Mutating a minibinder against a Segatella copri DUF3836 protein

The target was a DUF3836 domain-containing protein from Segatella copri.

Target sequence: MILTAALFSYTSYSQVVMGRDITTTSKKYTAILATKGYRPYETVSGVKKFKVKFAGFNNVREEVHYDTSNDSITQVKFVFEKRTQSELEDAYFTLLKQYKQKYPKGENGDMKWEGVDMYMWHYNPSKGSKRSIYLSIDNIKHEMQVQYFSNYEEKENKKIEISSDI

Starting binder, the first template: MSRKEKLFKYQVKKGPVAKYFKLNGTEEQRKAFAKLTKKYKKLIKENSDNEKKQKELIKEYLREAYKIGGEDIRGDLAIAAAVL

Predicted complex (target, then binder):
């Protein structure tokens, strides 16, 4: 019972971050991470850095980027570094399969940057809300990232989208 | 104002490449990026009726930004390029 509750909590947290609206303040988000035992190891202007377990992978760097004027989160990054290329590829394709199952309308980026494979999803967790997820592997830098953009970033993209819909 | 022009203005102020230089760039890199941004802002505005040309100019802008920021901005460039 207690073990099941603990495992359920970790699974729930991973699902929440991967698919949840991260439109919140860095203070509130940091408090949630603190209840999971994560504390920032570095805070610089507009970025808080944590070492976390993410989607079953240990020692992932989580970066919480926020607008310092109003504390609103602008994006959350999960950076996989200090791994072999084979380990990064395994993680990339494992996550790609999971994201494709959860978000069926994903696509490759329009312009591929040299050495970077990227897949992206745009979805609406609620009406009037757009979210973007970018999964990338940099085969030159040997680094993998998952990047979530909040409503603040999507508000700017939404303005662009609204213009194209007229 | 075209969709590509609006996208460029967003990238310059709040996009991932601009944020990198603001938070992590050296003074030399920030100065170079500012000069680059000023140049392409003018070029993109001069082509306000030609979105195809504006897209090409944004691609050139990102390639020039790569020369300034190097390997550290590859992830940010990939995102900026993917949404063109």
């Amino acid at each position: 019972m207690i073990l099941t509750a603990a495992l359920f909590s970790y699974t729930s947290y991973s699902q929440v971050v991967m698919g949840r609206d991260i439109t919140t303040t860095s203070k509130k988000y940091t408090a949630i991470l603190a209840t999971k035992g994560y504390r920032p190891y570095e805070t610089v202007s507009g970025v808080k850095k944590f070492k976390v377990k993410f989607a079953g992978f240990n020692n992932v760097r989580e970066e919480v980027h926020y607008d310092t004027s109003n504390d609103s989160i602008t994006q959350v990054k999960f950076v996989f570094e200090k791994r072999t290329q084979s380990e990064l590829e395994d993680a990339y394709f494992t996550l790609l399969k999971q994201y494709k199952q959860k978000y069926p309308k994903g696509e490759n980026g329009d312009m591929k940057w040299e050495g970077v494979d990227m897949y992206m999803w745009h979805y609406n967790p609620s009406k009037g809300s757009k979210r973007s997820i970018y999964l990338s592997i940099d085969n030159i830098k040997h680094e993998m990232q998952v990047q979530y953009f909040s409503n603040y970033e999507e508000k700017e993209n939404k303005k662009i989208e609204i213009s194209s819909d007229i | 104002m075209s969709r590509k022009e609006k996208l460029f203005k967003y990238q310059v102020k709040k996009g991932p490449v601009a944020k990198y230089f603001k938070l992590n760039g050296t003074e030399e890199q920030r100065k170079a990026f500012a000069k680059l941004t000023k140049k392409y802002k003018k070029l993109i505005k001069e082509n306000s009726d030609n979105e195809k040309k504006q897209k090409e100019l944004i691609k050139e802008y990102l390639r020039e930004a790569y020369k300034i920021g190097g390997e550290d901005i590859r992830g940010d460039l990939a995102i900026a390029a993917a949404v063109l």

All structures and outcomes here were computed by a predictive model, not measured in an assay.

Step 1 tried L23→D + R74→K + A81→K, and computed binding went down. In the template, binder R74 formed a salt bridge with target D138 and a hydrogen bond to the backbone of target E114. Binder A81 rested on target M111, and L23 grazed target S45. Lysine keeps arginine's charge but lacks its broad hydrogen-bonding head, which may have mattered. The variant could not be placed reliably, so its own contacts were unknown, and it was dropped.

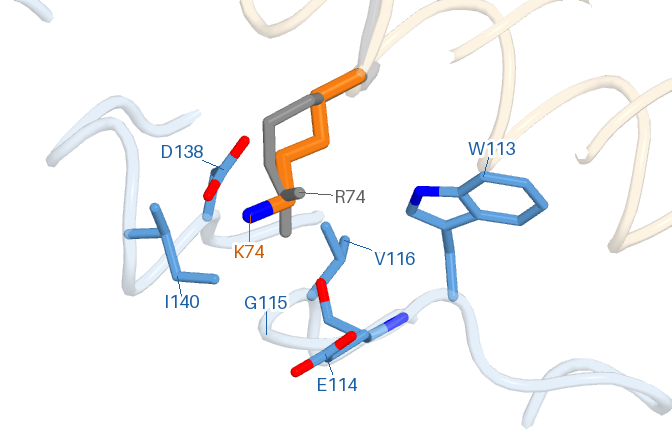
R74→K laid onto the template's pose near target W113, E114 and D138, with the old side chain gray, the new one orange and target residues blue. Here and below, any dashes link polar atoms that lie close in one sampled model; a bond that most other predictions lack is treated as absent in the text.

Step 2, R74→P + L77→A + A81→F, was predicted to impair binding severely. Proline removed the charge paired with target D138 and may have distorted the binder's fifth helix. Alanine shortened a side chain lying against target W113, while phenylalanine added bulk beside target M111. With no dependable model of the complex, these explanations stayed tentative. The template stood.

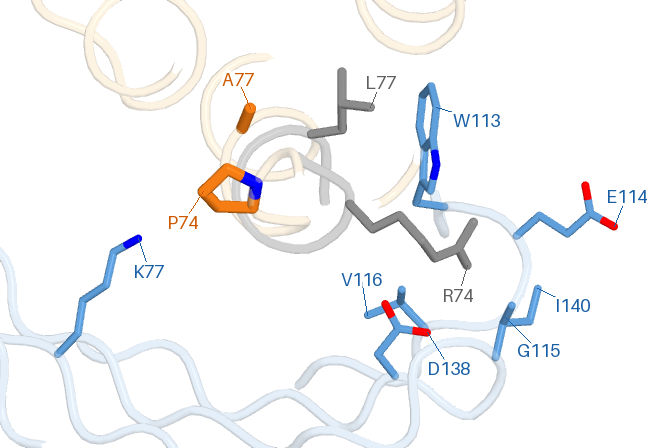
R74→P + L77→A overlaid on the template's pose, with target W113, E114 and D138.

With R3→K + K6→M + R74→S in step 3, predicted affinity was much lower, and the template was kept. Binder R3 had no stable contact, and K6 only brushed target I160 and S163. That made position 74 the likeliest culprit, since a short, neutral serine cannot form a salt bridge with target D138, but no trustworthy structure emerged to check this.

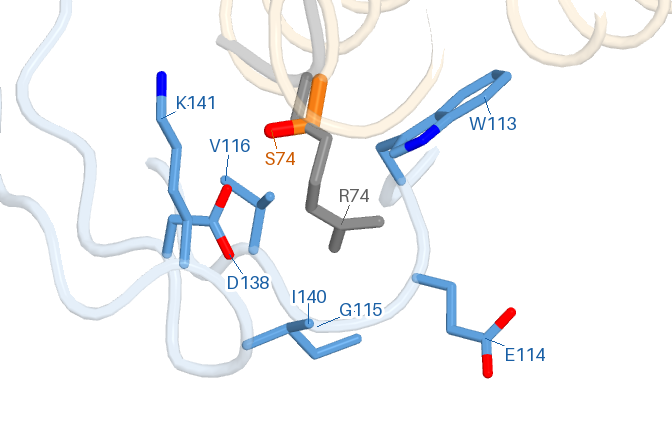
R74→S superimposed on the template's pose beside target E114, D138 and I140.

Step 4 combined Y10→R + R74→Y + I79→M, and computed binding fell sharply. Binder Y10 had leaned on target E156, and I79 had nestled among target M118, Y134, Q147 and F149. Flexible methionine might fill that largely hydrophobic patch less snugly, and tyrosine at binder position 74 offered no charge for target D138. The variant's placement was uncertain, and nothing was carried forward.

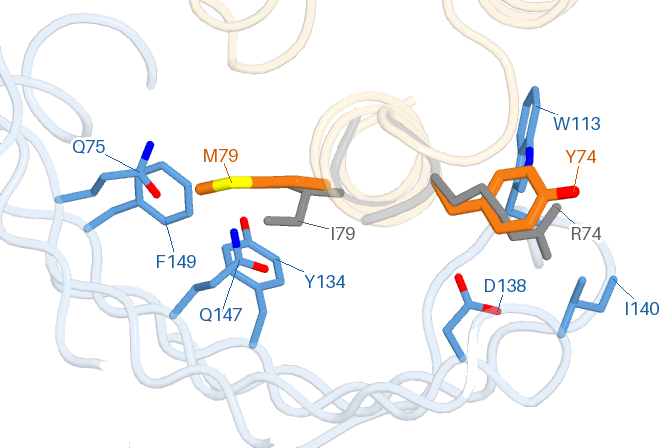
R74→Y + I79→M laid onto the template's pose, with target Y134, D138, Q147 and F149.

In step 5, E71→K + D76→E + A78→F lowered predicted affinity. Binder E71 had been at the edge of target K141, so lysine there may have brought like charges together. Glutamate lengthened the binder's side of a salt bridge with target K77, and phenylalanine needed more room than the alanine that had sat on target V116. The new contacts were unresolved, and the template remained.

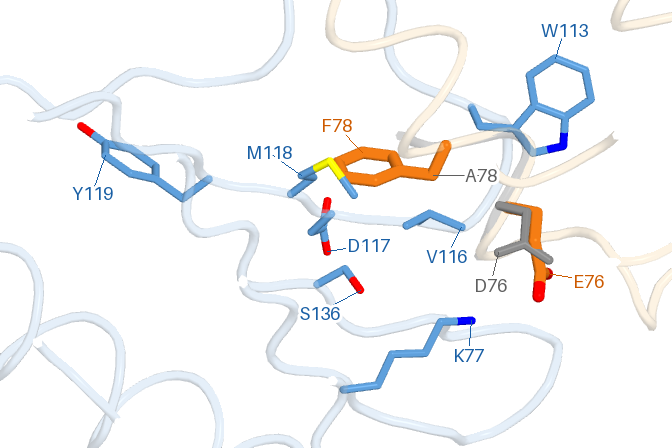
D76→E + A78→F overlaid on the template's pose near target K77, V116 and M118.

Step 6 made Y10→L + K19→V + R74→K, and computed binding went down steeply. The mutations replaced the ring against target E156, a lysine that skimmed target T74, and the arginine linking target D138 and E114. As in step 1, positive charge alone may have been insufficient at binder position 74, though neither step isolated it. The variant had no credible pose and was discarded.

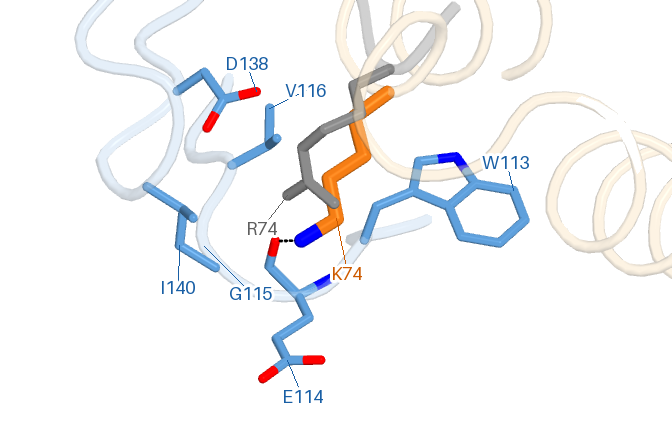
R74→K with target W113, E114, V116 and D138.

Step 7, E71→K + V83→I, was predicted to impair binding. Both original binder residues made only glancing contacts, E71 with target K141 and V83 with target Y134. Repulsion between lysines would fit both this result and step 5, but such faint contacts explained little, and the variant's position was unclear. The template did not change.

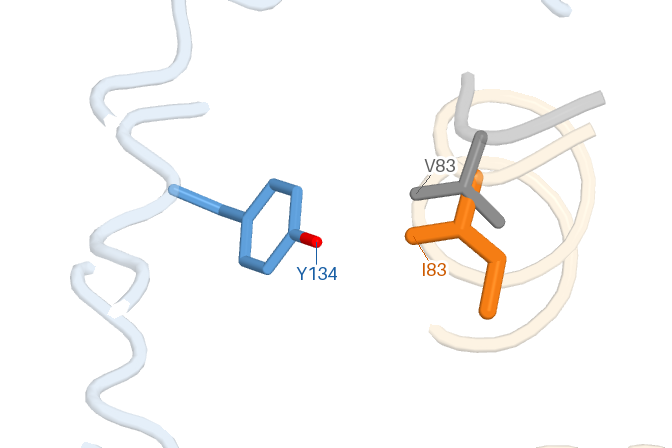
V83→I superimposed on the template's pose beside target Y134.

After L7→V + R74→H + I79→N in step 8, predicted affinity was far lower. Binder L7 had no lasting target contact. Histidine, shorter than arginine and mostly neutral, was probably a poor partner for target D138, and asparagine put a polar amide where isoleucine had met target M118, Y134 and F149. No reliable complex was obtained, and these mutations were left behind.

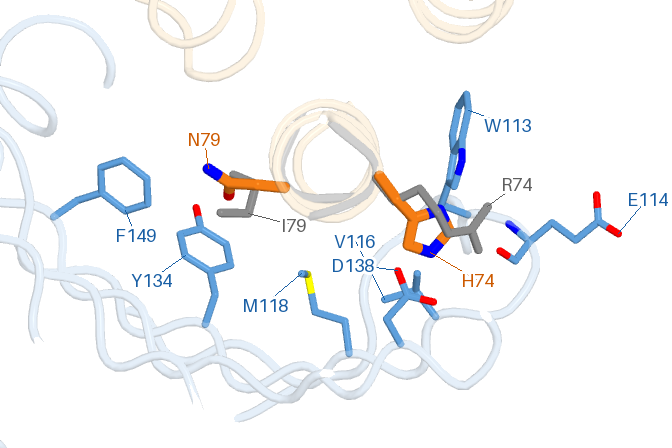
R74→H + I79→N laid onto the template's pose, with target M118, Y134, D138 and F149.

Step 9 introduced L62→F + R74→Y + A81→P, which sent computed binding far down. Binder L62 had lain against target W113, where a rigid ring might not fit. Tyrosine gave up the charge facing target D138, and proline risked breaking the binder helix next to target M111. The prediction left the arrangement unsettled, and the template stayed.

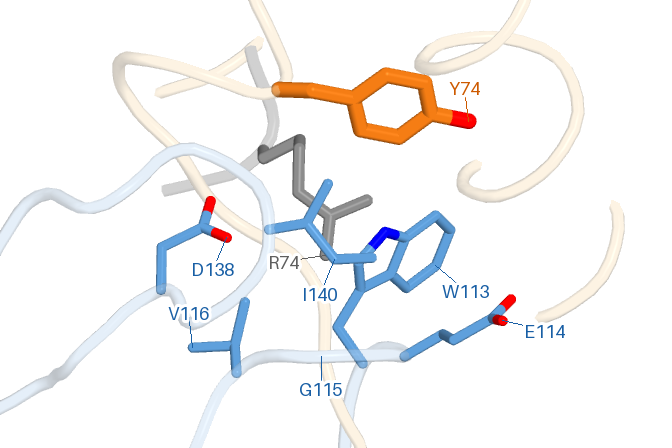
R74→Y overlaid on the template's pose near target E114, V116 and D138.

In step 10, L23→E + D76→I + I79→L was predicted to impair binding greatly. Binder L23 had been peripheral, but isoleucine at 76 removed the acid paired with target K77. Leucine at binder position 79 kept the hydrophobicity while moving the branch point, perhaps spoiling the fit against target Y134 and F149. Its actual packing could not be determined, and the variant was set aside.

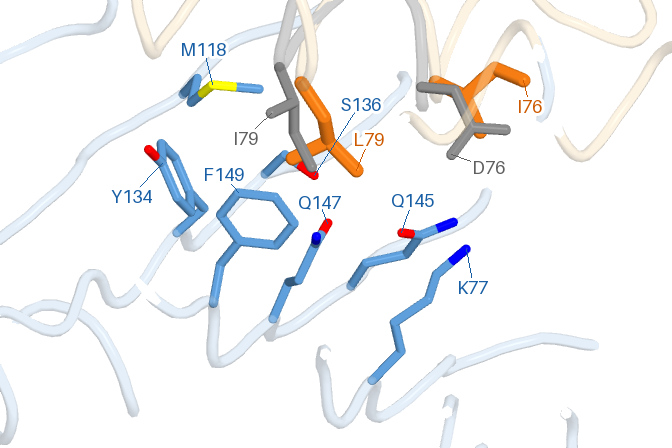
D76→I + I79→L with target K77, Y134, Q147 and F149.

Step 11 tested Y10→E + R63→F + A82→S, and predicted affinity was lower. Glutamate at binder position 10 may have repelled target E156, and phenylalanine replaced an arginine that had lain along target W113. Binder A82 had hydrogen-bonded to target D110 through backbone atoms, which serine also has, so that bond offered no clear explanation. The variant found no convincing pose, and the starting design remained the template.

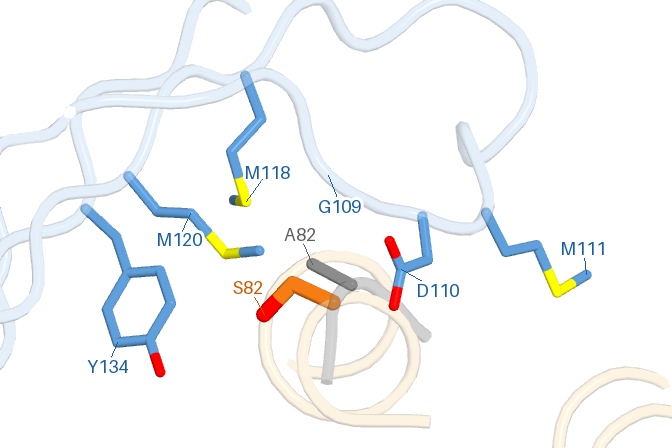
A82→S superimposed on the template's pose beside target D110, M111 and M120.

Step 12 made Y61→F + G75→I, and computed binding went up by a large margin. Binder position 61 had no steady target contact before or after. G75 had only grazed target Q147, whereas I75 packed against V116, S136, D138 and Q145 on the target's strands. A branched side chain plausibly filled space that glycine had left empty, and it also suits a helix better, although neither mutation was tested alone.

The binder shifted as well. Its L23 reached target V47, its D72 formed a salt bridge with target K141, and its R74 settled on target V116, while the hydrogen bonds to the backbones of target E114 and D110 disappeared. This variant became the template.

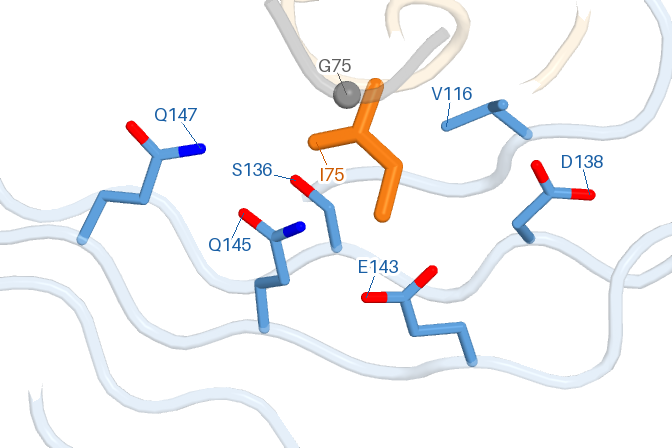
G75→I with target V116, S136, D138 and Q145.

Step 13 tried L62→V + A82→Y, and predicted affinity was much lower than the new template's. Binder V62 still touched target W113, as leucine had. Binder A82 had rested on target M120, and tyrosine extended this to target G109 and M118, adding a hydrogen bond to target E107. Binder R74 regained its bond to target E114 and A78 met target W113, but I75 lost target V116. The contacts did not readily explain the drop, though the large ring may have disturbed how the helix sat. Neither mutation was kept.

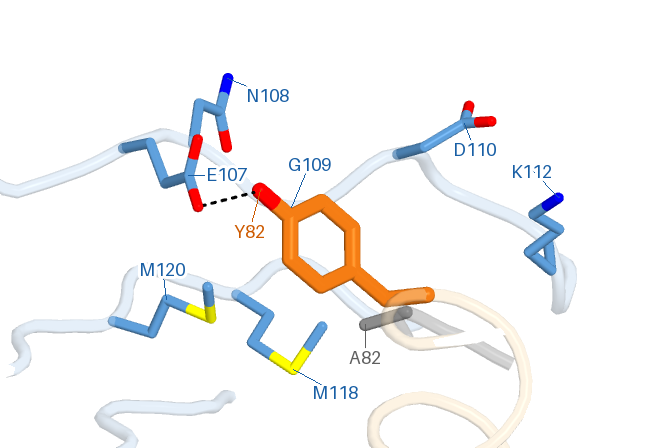
A82→Y with target E107, G109, M118 and M120.

With K14→H + D76→Q + I79→N in step 14, computed binding dropped heavily. In this template, binder K14 only brushed target E153, and D76 lightly touched target K77 and Q147. Binder I79 was seated against target Y134, Q147 and F149, making the loss of hydrophobic packing a reasonable suspect, as in step 8. The variant could not be positioned with confidence, and the template held.

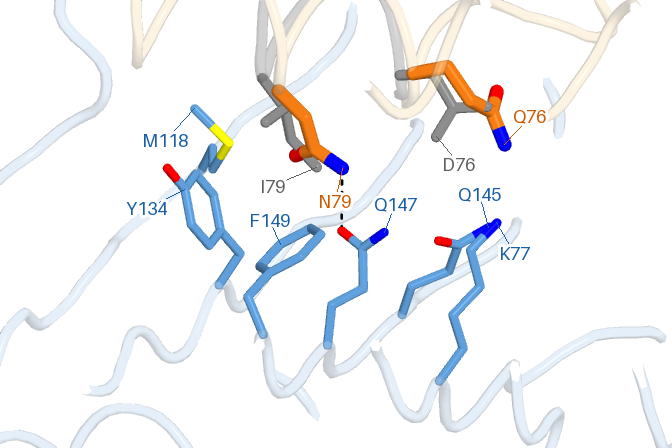
D76→Q + I79→N with target K77, Y134, Q147 and F149.

Step 15, S48→K + A65→L + Y66→E, was predicted to improve binding. Binder Y66 had packed against target W113, and glutamate made a hydrogen bond to it, which suits a tryptophan's ring NH. Binder R63 and A78 also gained packing on that tryptophan, while I75 lost target V116. Binder positions 48 and 65 had no stable target contact in either form, so any contribution was presumably indirect. All three mutations entered the template, with the credit unassigned.

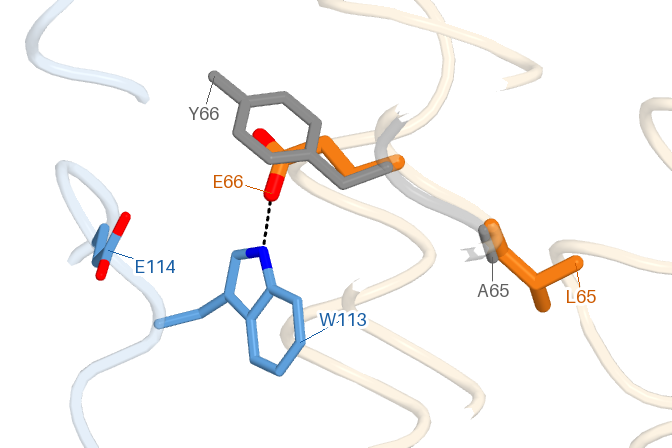
A65→L + Y66→E with target W113 and E114.

Step 16 brought V12→T + L23→I + R30→K, and predicted affinity was higher. Binder positions 12 and 30 made no regular target contact before or after. L23 had packed against target V47, while I23 merely skimmed target V44, S45 and V47, so local contacts did not explain the gain. The binder did shift, bringing its V83 onto target Y134, which may have helped. This variant took over as the template.

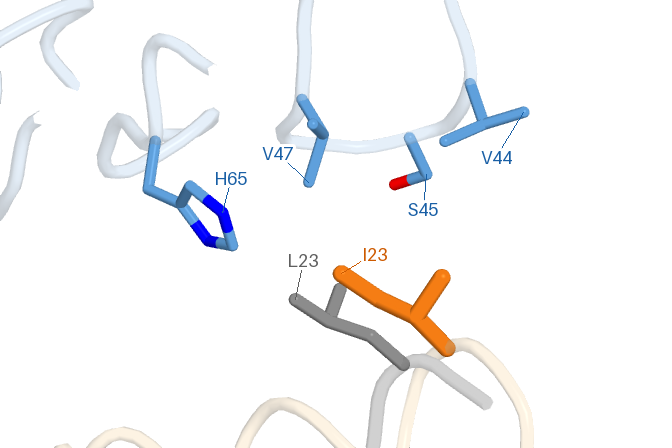
L23→I with target V44, S45, V47 and H65.

In step 17, E66→Y + I75→D + D76→I drove computed binding far down. Tyrosine replaced the glutamate that hydrogen-bonded to target W113. Binder I75 had lain against target S136, D138 and Q145, where aspartate would probably face an unfavorable like charge. Isoleucine at binder position 76 could keep neither the salt bridge to target K77 nor the side-chain hydrogen bonding suited to target Q147. No dependable pose resulted, and the template was retained.

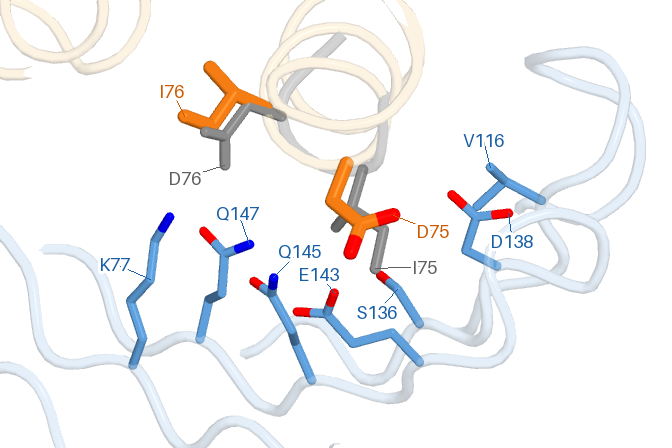
I75→D + D76→I laid onto the template's pose, with target K77, S136, D138 and Q147.

The best design overall came from step 16, with far higher predicted affinity than the start and a confidently modelled interface. It carried V12→T + L23→I + R30→K + S48→K + Y61→F + A65→L + Y66→E + G75→I.

Final sequence: MSRKEKLFKYQTKKGPVAKYFKINGTEEQKKAFAKLTKKYKKLIKENKDNEKKQKELIKEFLRELEKIGGEDIRIDLAIAAAVL

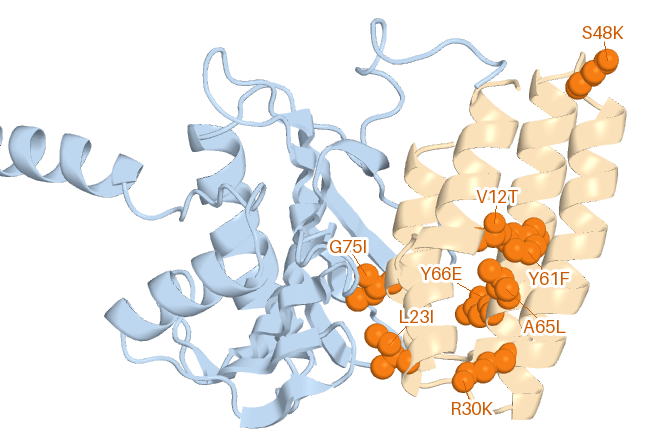
The final complex, with the target pale blue, the binder pale orange and side chains that differ from the start as orange spheres.

The predictions favored a binder that laid its fifth helix across the target's strands, with branched hydrophobic residues facing them: binder I75 against target S136, D138 and Q145, I79 against target M118, Y134 and Q147, and V83 against target Y134. Complementary charges bordered these, pairing binder R74 with target D138, D76 with target K77, and D72 with target K141. Target W113 was enclosed by binder L62, R63, R74, L77, A78 and A81, with binder E66 supplying a hydrogen bond. Elsewhere, binder Y10 and P16 rested on target E153 and F149 respectively, and K19 hydrogen-bonded to the target's backbone.

The predictions disfavored every variant that replaced binder R74, D76 or I79, even conservatively, or enlarged the alanines at 78, 81 or 82. They also went against variants with lysine at 71, aspartate at 75 or proline in that helix. Because mutations always came in groups, these preferences remained inferences, but they pointed toward filling position 75 with a hydrophobic side chain, preserving the charge pairs and keeping the close-packed alanines small.